# Reading a nanobody interface with a bacterial cupin

The target, a bacterial cupin type-2 domain-containing protein: MKTATEVVKLDHVISDLLPSCQTGSVEVQRDIPHHEHEPHTHPCDELLHVIRGSITFYIDGEPFTCFKGDRLSLKRNTPHSSKAGPNGCTYVIAVLKS

The starting binder, a 126-residue nanobody: QVQLVESGGGLVQAGGSLRLSCAASGRTFIIRGSGWFRQAPGKEREIVGAIRVSDDGTYYADSVRGRVTISRDYAQNTVYLQMNSLKPEDTAVYYCAAGRRRPEDPYLPEEEVDYWGQGTQVTVSS

The predicted pose of the binder on its target:
Amino acid sequence: MKTATEVVKLDHVISDLLPSCQTGSVEVQRDIPHHEHEPHTHPCDELLHVIRGSITFYIDGEPFTCFKGDRLSLKRNTPHSSKAGPNGCTYVIAVLKS
Amino acid sequence: QVQLVESGGGLVQAGGSLRLSCAASGRTFIIRGSGWFRQAPGKEREIVGAIRVSDDGTYYADSVRGRVTISRDYAQNTVYLQMNSLKPEDTAVYYCAAGRRRPEDPYLPEEEVDYWGQGTQVTVSS
Repeated sequence: MKTATEVVKLDHVISDLLPSCQTGSVEVQRDIPHHEHEPHTHPCDELLHVIRGSITFYIDGEPFTCFKGDRLSLKRNTPHSSKAGPNGCTYVIAVLKS
Repeated sequence: QVQLVESGGGLVQAGGSLRLSCAASGRTFIIRGSGWFRQAPGKEREIVGAIRVSDDGTYYADSVRGRVTISRDYAQNTVYLQMNSLKPEDTAVYYCAAGRRRPEDPYLPEEEVDYWGQGTQVTVSS
């Protein structure tokens, strides 16, 4: 018997990354292969979850390479840059507003 | 740098229940596997169970299977160990553990642990 293909429900992703008691937003970002984001900061804590492909974040000179299923915790006001991998990257960003 | 802080340990009667918590904090981190180890007096530290972050797959040691549950709250960076039907042989210092390597299965070998908590005492009286 054929097994069902994996289905990612938006509600599950949001609930896992942004609990109901937490004010915030969820963004979906797609970077094409090798796309770079220049160094910047965010005023809120963020939780990132990679859906497809890969992306490397550079924080304090240290690389954090994320693949499908990886989750990165990024504290507010942390300078970082990024570079998408050879197959690009689709990832979800939960912004936790205080 | 990632800091793991355990809480919830204490004294409990045999047959009772206890919930341990492990909060991870730090500026930036990726944790791909988390788990609990324990060390009883005079014994080597042993795995209790582990959870793979990517899909919440779990592993439990035979000595506790059916009596413990590992769960997590990703937004709070917290991993829980619910222990039920506790026995005096469960008396030990319990350590939270986390690893950054991507596991092929939920098992967390001690040599792959990158971060350890300081431990919390669980004492089960008869």

Numbering runs sequentially along each chain and follows no antibody scheme. All structures and outcomes here are computed predictions, plausible but untested by experiment.

The site lies mostly on the target's strands, where I59, F64, C66, L72 and L74 form a hydrophobic surface, with acidic D60 and D70 nearby. The binder's CDR1 loop runs across it, making backbone hydrogen bonds to target S73 and K75. From the binder's framework, Y74 rests against target L17 and R71, A75 meets target P19, and N77 hydrogen bonds to target S73.

Each design mutates the running best, initially the starting nanobody. Mutations carry forward only when a design takes over that role.

## CDR1 and the rim of the site

Q: Binder T28 sits among target I59, F64, L72 and L74, while R102 in CDR3 grazes target F67. True or false: T28N/R102K would outperform the running best in predicted binding.

A: False, it is predicted to underperform, and no reliable pose emerges. Asparagine is more polar than threonine and may suit the hydrophobic patch poorly, though this design cannot separate the two mutations.

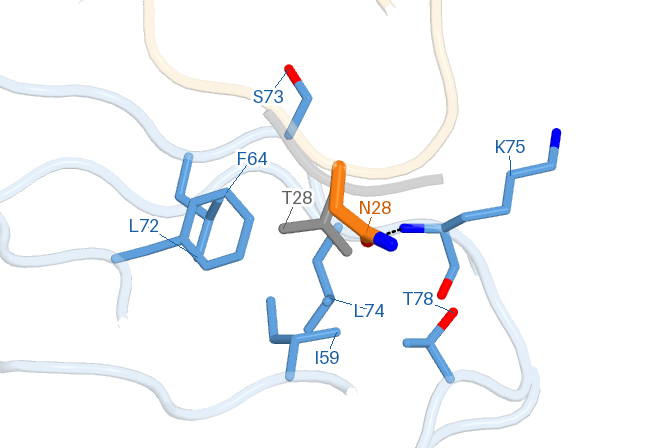
T28N near target I59, F64, L72 and L74, with the old side chain gray, the new one orange and target residues blue. Each close-up shows one of several predicted models, with close polar atoms joined by dashes; some don't hold up in repeat predictions, and the text doesn't count them.

Q: Binder F29 lies against target S73 and shares a backbone hydrogen bond with it, while S54 in CDR2 brushes target G69. What does F29S/S54E do to the interaction?

A: It loosens the predicted interaction, leaving the binder's placement uncertain. Serine gives up the ring's broad surface and glutamate adds a charge at the rim, so either could be responsible.

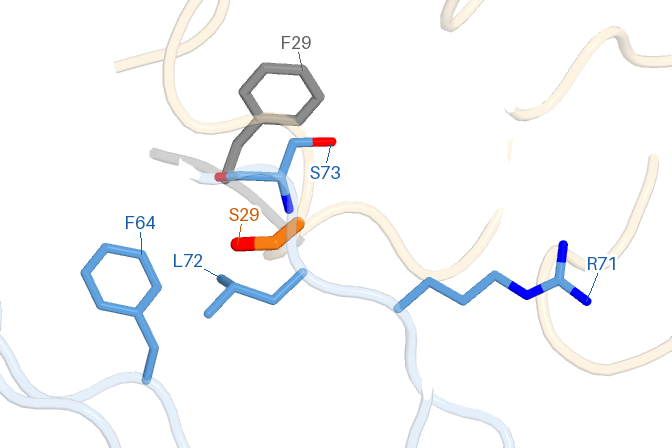
F29S, laid onto the earlier design's pose, with target F64, R71, L72 and S73.

Q: Binder G26, in CDR1, only just reaches target K75. Would G26Y tighten or loosen the grip?

A: Loosen it, by prediction, with no dependable pose to inspect. Glycine allows backbone shapes that other residues resist, so the loop may need that freedom, or may lack room for a ring.

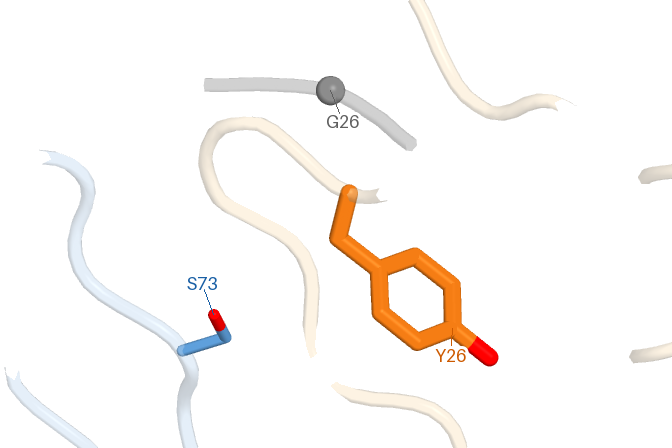
G26Y with target S73.

Q: F29M puts a flexible hydrophobic chain in place of the ring lying against target S73. Is that a gain, a loss or neutral for binding?

A: A predicted loss, and the binder finds no convincing position. Methionine is close to phenylalanine in size, which suggests that shape or rigidity matters here as well as hydrophobicity.

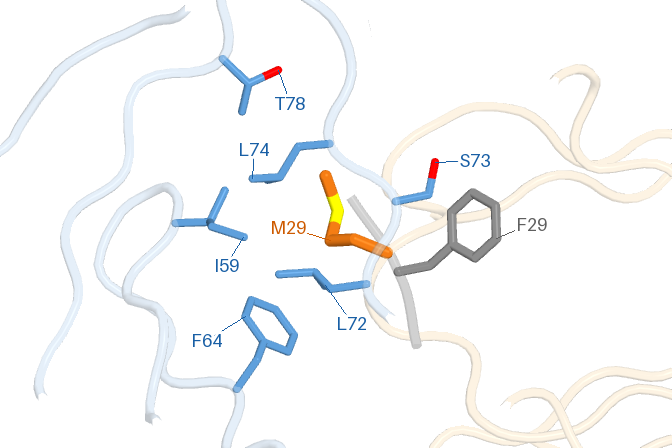
F29M with target I59, F64, L72, S73 and L74.

## CDR3 and the central CDR1 contacts

Q: In CDR3, R102 skims target F67 and P106 has no lasting contact with the target. True or false: R102K/P106G would outperform the running best.

A: True, it is predicted to bind better, and it becomes the running best. Neither new residue holds a steady contact. Elsewhere, binder V53 settles against target R71, and binder R72 no longer sits close to that like charge. A change in CDR3 flexibility may let the binder seat more comfortably, but neither mutation can be credited alone.

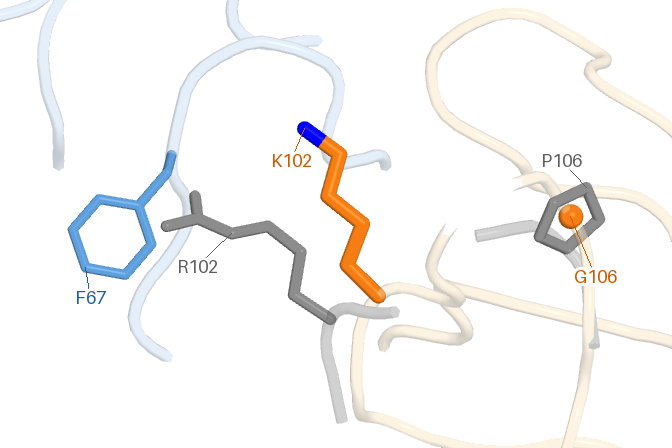
R102K/P106G with target F67.

Q: Binder F29 still lies along target S73, bonded backbone to backbone. What does F29R do to the interaction?

A: It loosens the modelled interaction greatly, and no trustworthy pose remains. A long, charged side chain is probably a poor substitute for a flat, nonpolar ring in this stretch of CDR1.

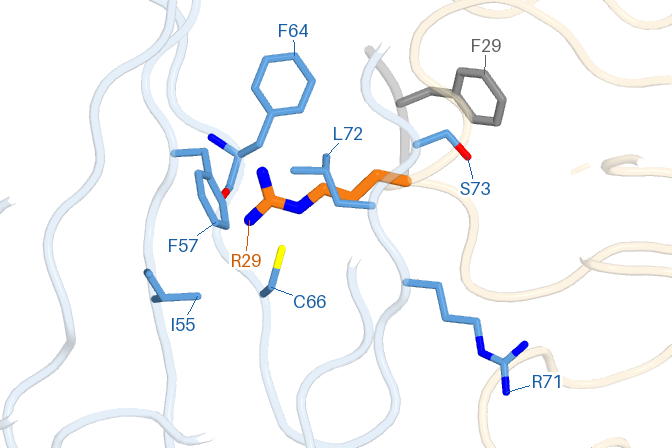
F29R, laid onto the earlier design's pose, with target F57, F64, R71, L72 and S73.

Q: Binder R101, in CDR3, has no steady partner on the target in the running best. Would R101E tighten or loosen the grip?

A: Loosen it, according to the prediction, and the pose becomes uncertain. Direct contacts do not explain this. One possibility is that the charge reversal is unwelcome on a loop near acidic target D70.

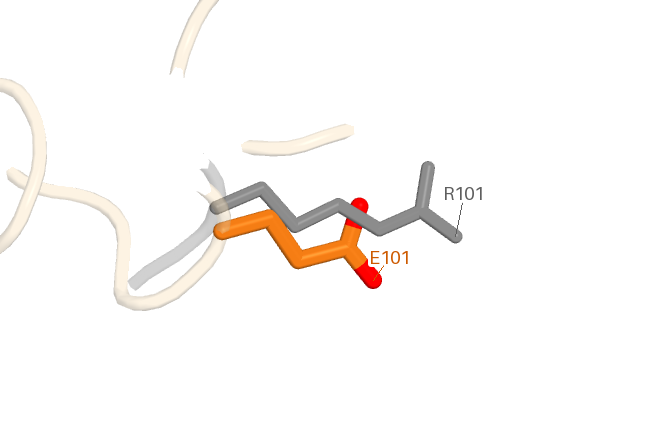
R101E, with no target residue close enough to be drawn.

Q: Binder T28 nestles among target I59, F64, L72 and L74. Is T28L a gain, a loss or neutral for binding?

A: A large predicted gain, and T28L joins R102K/P106G in the running best. L28 touches the same target residues, binder R27 now also reaches target I59, and binder S54 leaves target G69. Leucine probably fills the hydrophobic patch more fully, without a hydroxyl to bury. That reading also fits the setback in the design carrying polar asparagine here.

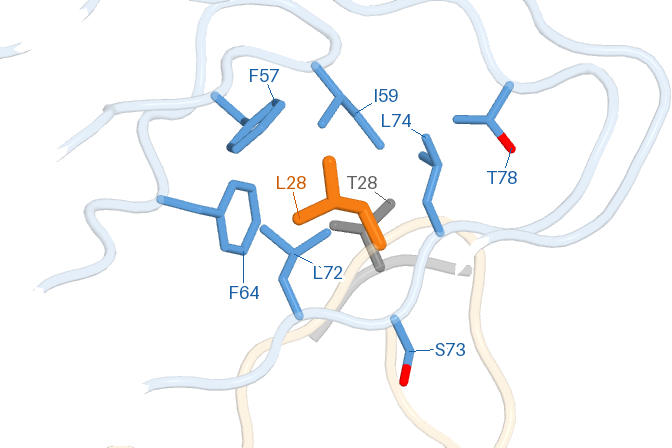
T28L with target F57, I59, F64, L72 and L74.

## Around target D70 and R71

Q: Binder I31 lightly touches target R71. Binder R32 hydrogen bonds to the backbone of target T65 and lies against target D70, forming a salt bridge. True or false: I31K/R32V would outperform the running best.

A: False, it is expected to underperform by a wide margin, with no settled pose. Valine cannot make arginine's polar contacts, and lysine brings a positive charge toward target R71. Either or both could do the damage.

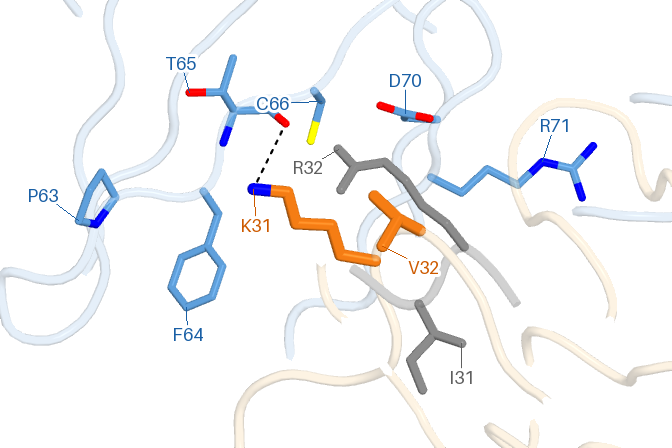
I31K/R32V with target T65, C66, D70 and R71.

Q: G33 in CDR1 makes no regular contact with the target, while V53 in CDR2 leans on target R71. What does G33T/V53G do to the interaction?

A: It tightens the predicted interaction, and both mutations enter the running best. T33 has no steady contact and G53 only grazes target R71. Binder I31, however, now makes a backbone hydrogen bond with target R71 and fits against both it and target L72. Binder I30 releases target F64 and L72, and binder R32 loses its bond to target T65.

In this design, binder R101 rests on target F67 and forms a salt bridge with target D70. The two mutations may help by letting CDR1 pair further along the target strand, though their separate roles are unknown.

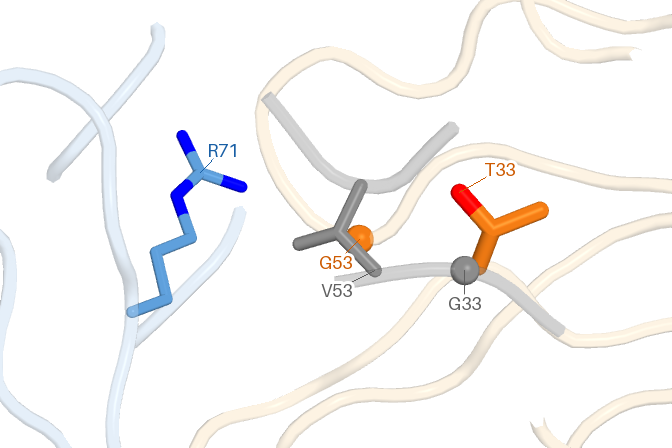
G33T/V53G with target R71.

## The strand at target S73 and the surrounding loops

Q: Binder F29 covers target S73 and bonds to its backbone. Would the smaller, branched side chain of F29V tighten or loosen the grip?

A: Loosen it, in the model. The backbone bond survives, but the packing against target S73 goes. Binder A75 leaves target P19, and binder R101 leaves target F67 and D70. Binder I30 gains target F64 and binder R32 bridges to target D70, apparently without making up the difference. Valine seems too small to stand in for the ring.

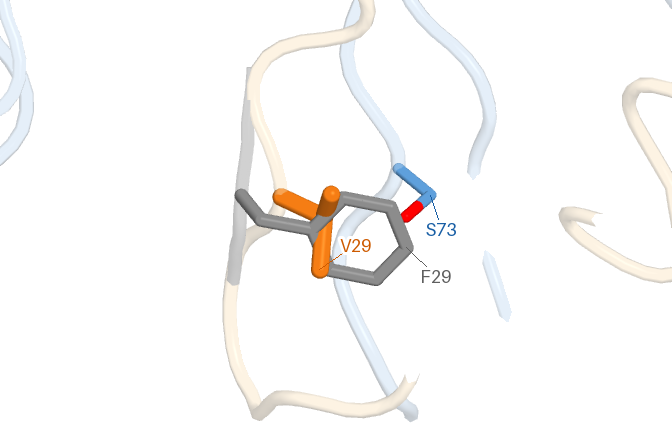
F29V with target S73.

Q: Binder R27 lies against target I59 and T78, forms a salt bridge with target D60 and shares a backbone bond with target K75. Binder F29 rests on target S73. Is R27Y/F29Y a gain, a loss or neutral?

A: A large loss in predicted binding, with no credible pose. Tyrosine at 27 cannot keep the salt bridge, and at 29 it adds a hydroxyl to the ring. Their costs cannot be separated here.

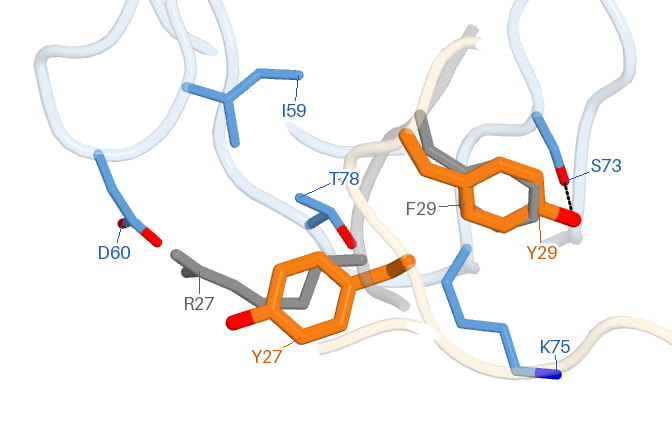
R27Y/F29Y with target I59, D60, S73, K75 and T78.

Q: Binder E111, in CDR3, has no persistent contact with the target. True or false: E111D would outperform the running best.

A: False, the two are predicted to tie, so the running best keeps E111. D111 also has no steady partner, although binder I30 picks up a contact with target D70. Shortening a side chain outside the interface while keeping its charge probably changes little.

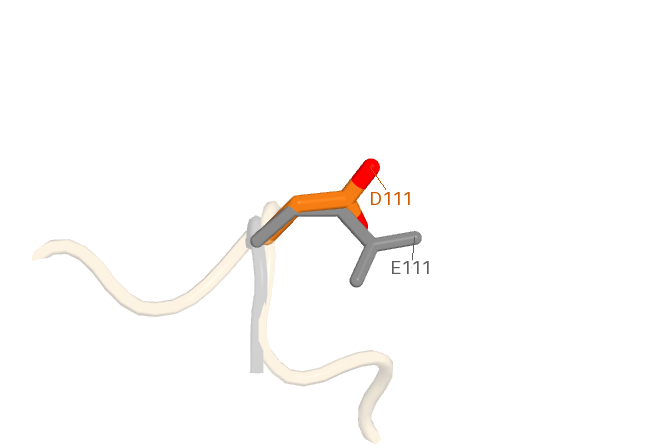
E111D, with no target residue near enough to be drawn.

Q: F29L trades the ring lying on target S73 for a branched aliphatic side chain. What does it do to the interaction?

A: It loosens the computed interaction. L29 keeps the backbone bond but no longer sits snugly on target S73. Binder Y74 gains target L47, while binder R27 loses target I59 and binder A75 loses target P19. As with methionine and valine, hydrophobicity alone appears insufficient.

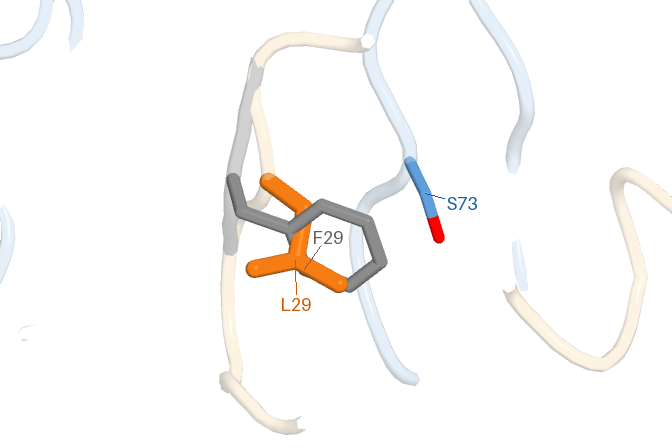
F29L with target S73.

Q: Binder F29 lies on target S73, and binder R101 touches target F67 while pairing with target D70. Would F29Y/R101E tighten or loosen the grip?

A: Loosen it greatly, by prediction. Y29 keeps only the backbone bond, and E101 has no steady contact. Binder R27 and A75 also part from target I59 and P19, respectively. Glutamate would be expected to repel target D70, and R101E alone was unfavorable in an earlier design, so tyrosine's share of the loss is unclear.

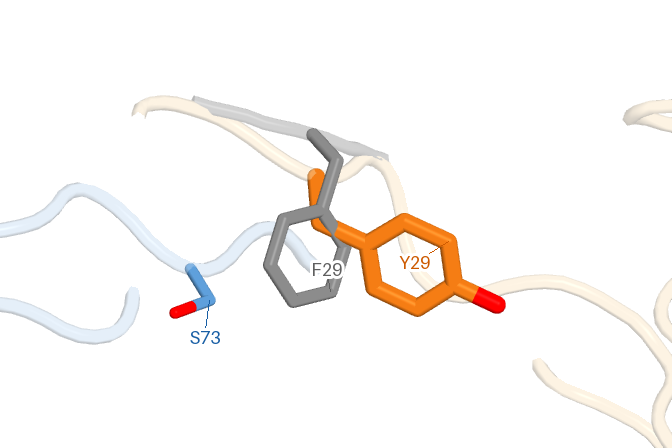
F29Y with target S73.

## The two ends of the CDR1 contact

Q: Binder R27 pairs with target D60 and contacts target I59, K75 and T78. D56 in CDR2 sits near the like charge of target D16. Is R27W/D56N a gain, a loss or neutral?

A: A large predicted loss, and the binder cannot be placed with confidence. Neutralizing D56 should in principle ease a repulsion. Any such benefit may be swamped by exchanging the salt bridge at 27 for a bulky ring, though neither mutation is tested alone.

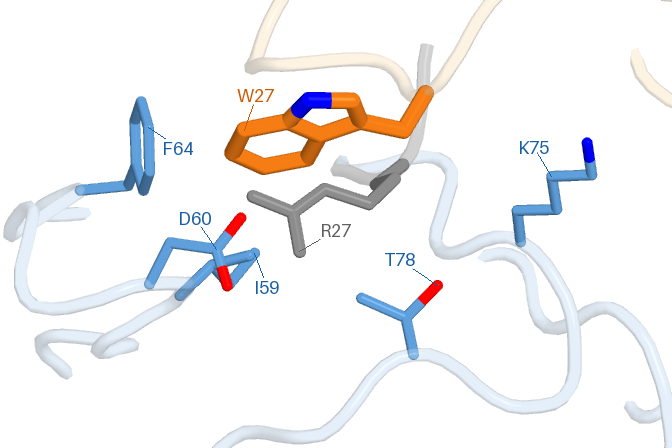
R27W with target I59, D60, F64, K75 and T78.

Q: Binder I31 fits against target R71 and L72 and shares a backbone bond with that arginine. True or false: I31E would outperform the running best.

A: False, it is predicted to underperform badly, without a well-defined pose. A nearby arginine does not guarantee a salt bridge. Isoleucine offers nonpolar surface and favors strand geometry, and glutamate probably sacrifices both while partly burying a charge.

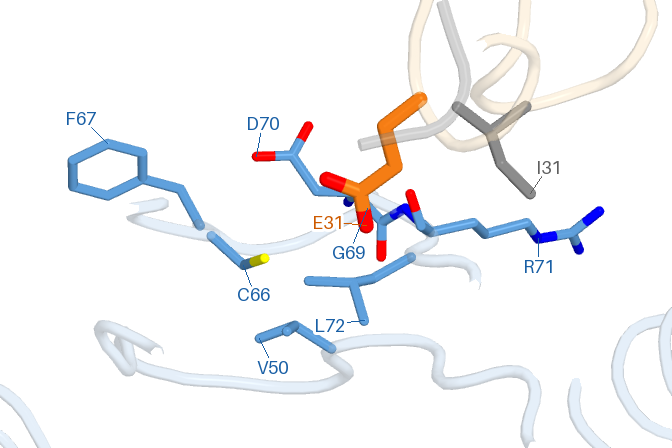
I31E, laid onto the earlier design's pose, with target C66, D70, R71 and L72.

Q: Binder R27 stretches across target I59 and T78, with a salt bridge to target D60 and a backbone bond to target K75. What does R27L do to the interaction?

A: It loosens the predicted interaction sharply, and the pose is left unresolved. Here the cost belongs to position 27 alone. Leucine can mimic some of arginine's hydrocarbon stem, which points to the charged tip as the likely missing piece.

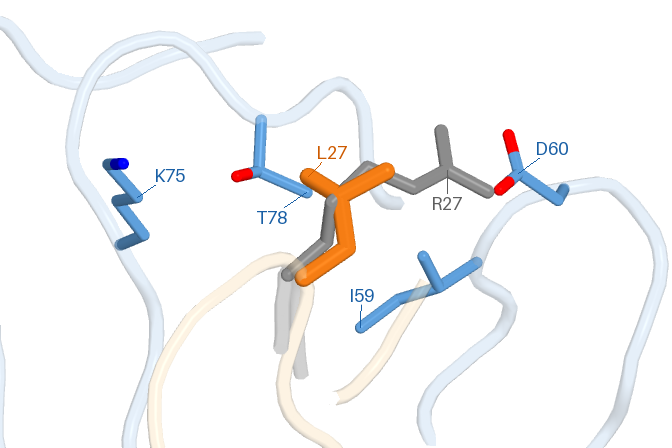
R27L with target I59, D60, K75 and T78.

Q: R27D shortens that same arginine, the partner of target D60, and reverses its charge. Would it tighten or loosen the grip?

A: Loosen it greatly, in the model. D27 keeps the backbone bond to target K75 and still touches target T78, but loses target I59 and the salt bridge. Further along, binder I31 gives up target R71 and L72, backbone bond included. Binder I30 returns to target F64 and L72, and binder R32 to target T65. Repulsion from target D60 may unsettle the loop well beyond the mutated position.

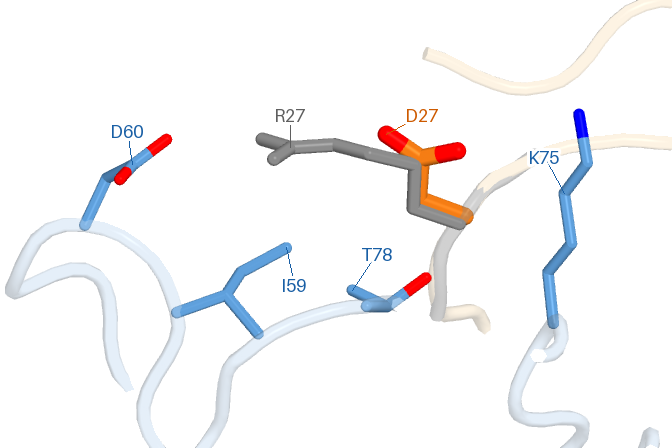
R27D with target I59, D60, K75 and T78.

## The whole interface

The overall best design carries T28L/G33T/V53G/R102K/P106G. It is predicted to bind far better than the starting nanobody, and its interface is modelled with confidence.

Its sequence: QVQLVESGGGLVQAGGSLRLSCAASGRLFIIRTSGWFRQAPGKEREIVGAIRGSDDGTYYADSVRGRVTISRDYAQNTVYLQMNSLKPEDTAVYYCAAGRRKPEDGYLPEEEVDYWGQGTQVTVSS

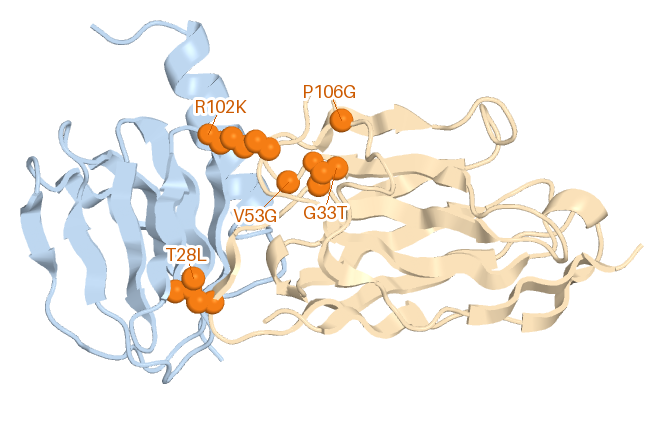
The final complex, with the target pale blue, the binder pale orange and the side chains that differ from the start as orange spheres.

The predictions favor a binder whose CDR1 follows the target's backbone, with R27, F29 and I31 hydrogen bonded to target K75, S73 and R71, respectively. Position 27 does best with arginine, which reaches target D60 while lying across target I59 and T78. Position 28 favors a hydrophobic side chain, with leucine against target I59, F64, L72 and L74 giving the clearest single improvement. Phenylalanine is preferred at 29, even over residues that keep its backbone bond, and nonpolar isoleucine is preferred to glutamate at 31.

Around this core, the favored design keeps I30 against target C66, a positive R101 beside target F67 and D70, and the framework contacts of Y74, A75 and N77. G33T/V53G and R102K/P106G each help as a pair, probably by changing how the loops sit.

The predictions argue against removing or reversing the charge at 27, replacing the ring at 29 with an aliphatic or charged side chain, putting glutamate at 31 or 101, and exchanging G26 for a bulky tyrosine.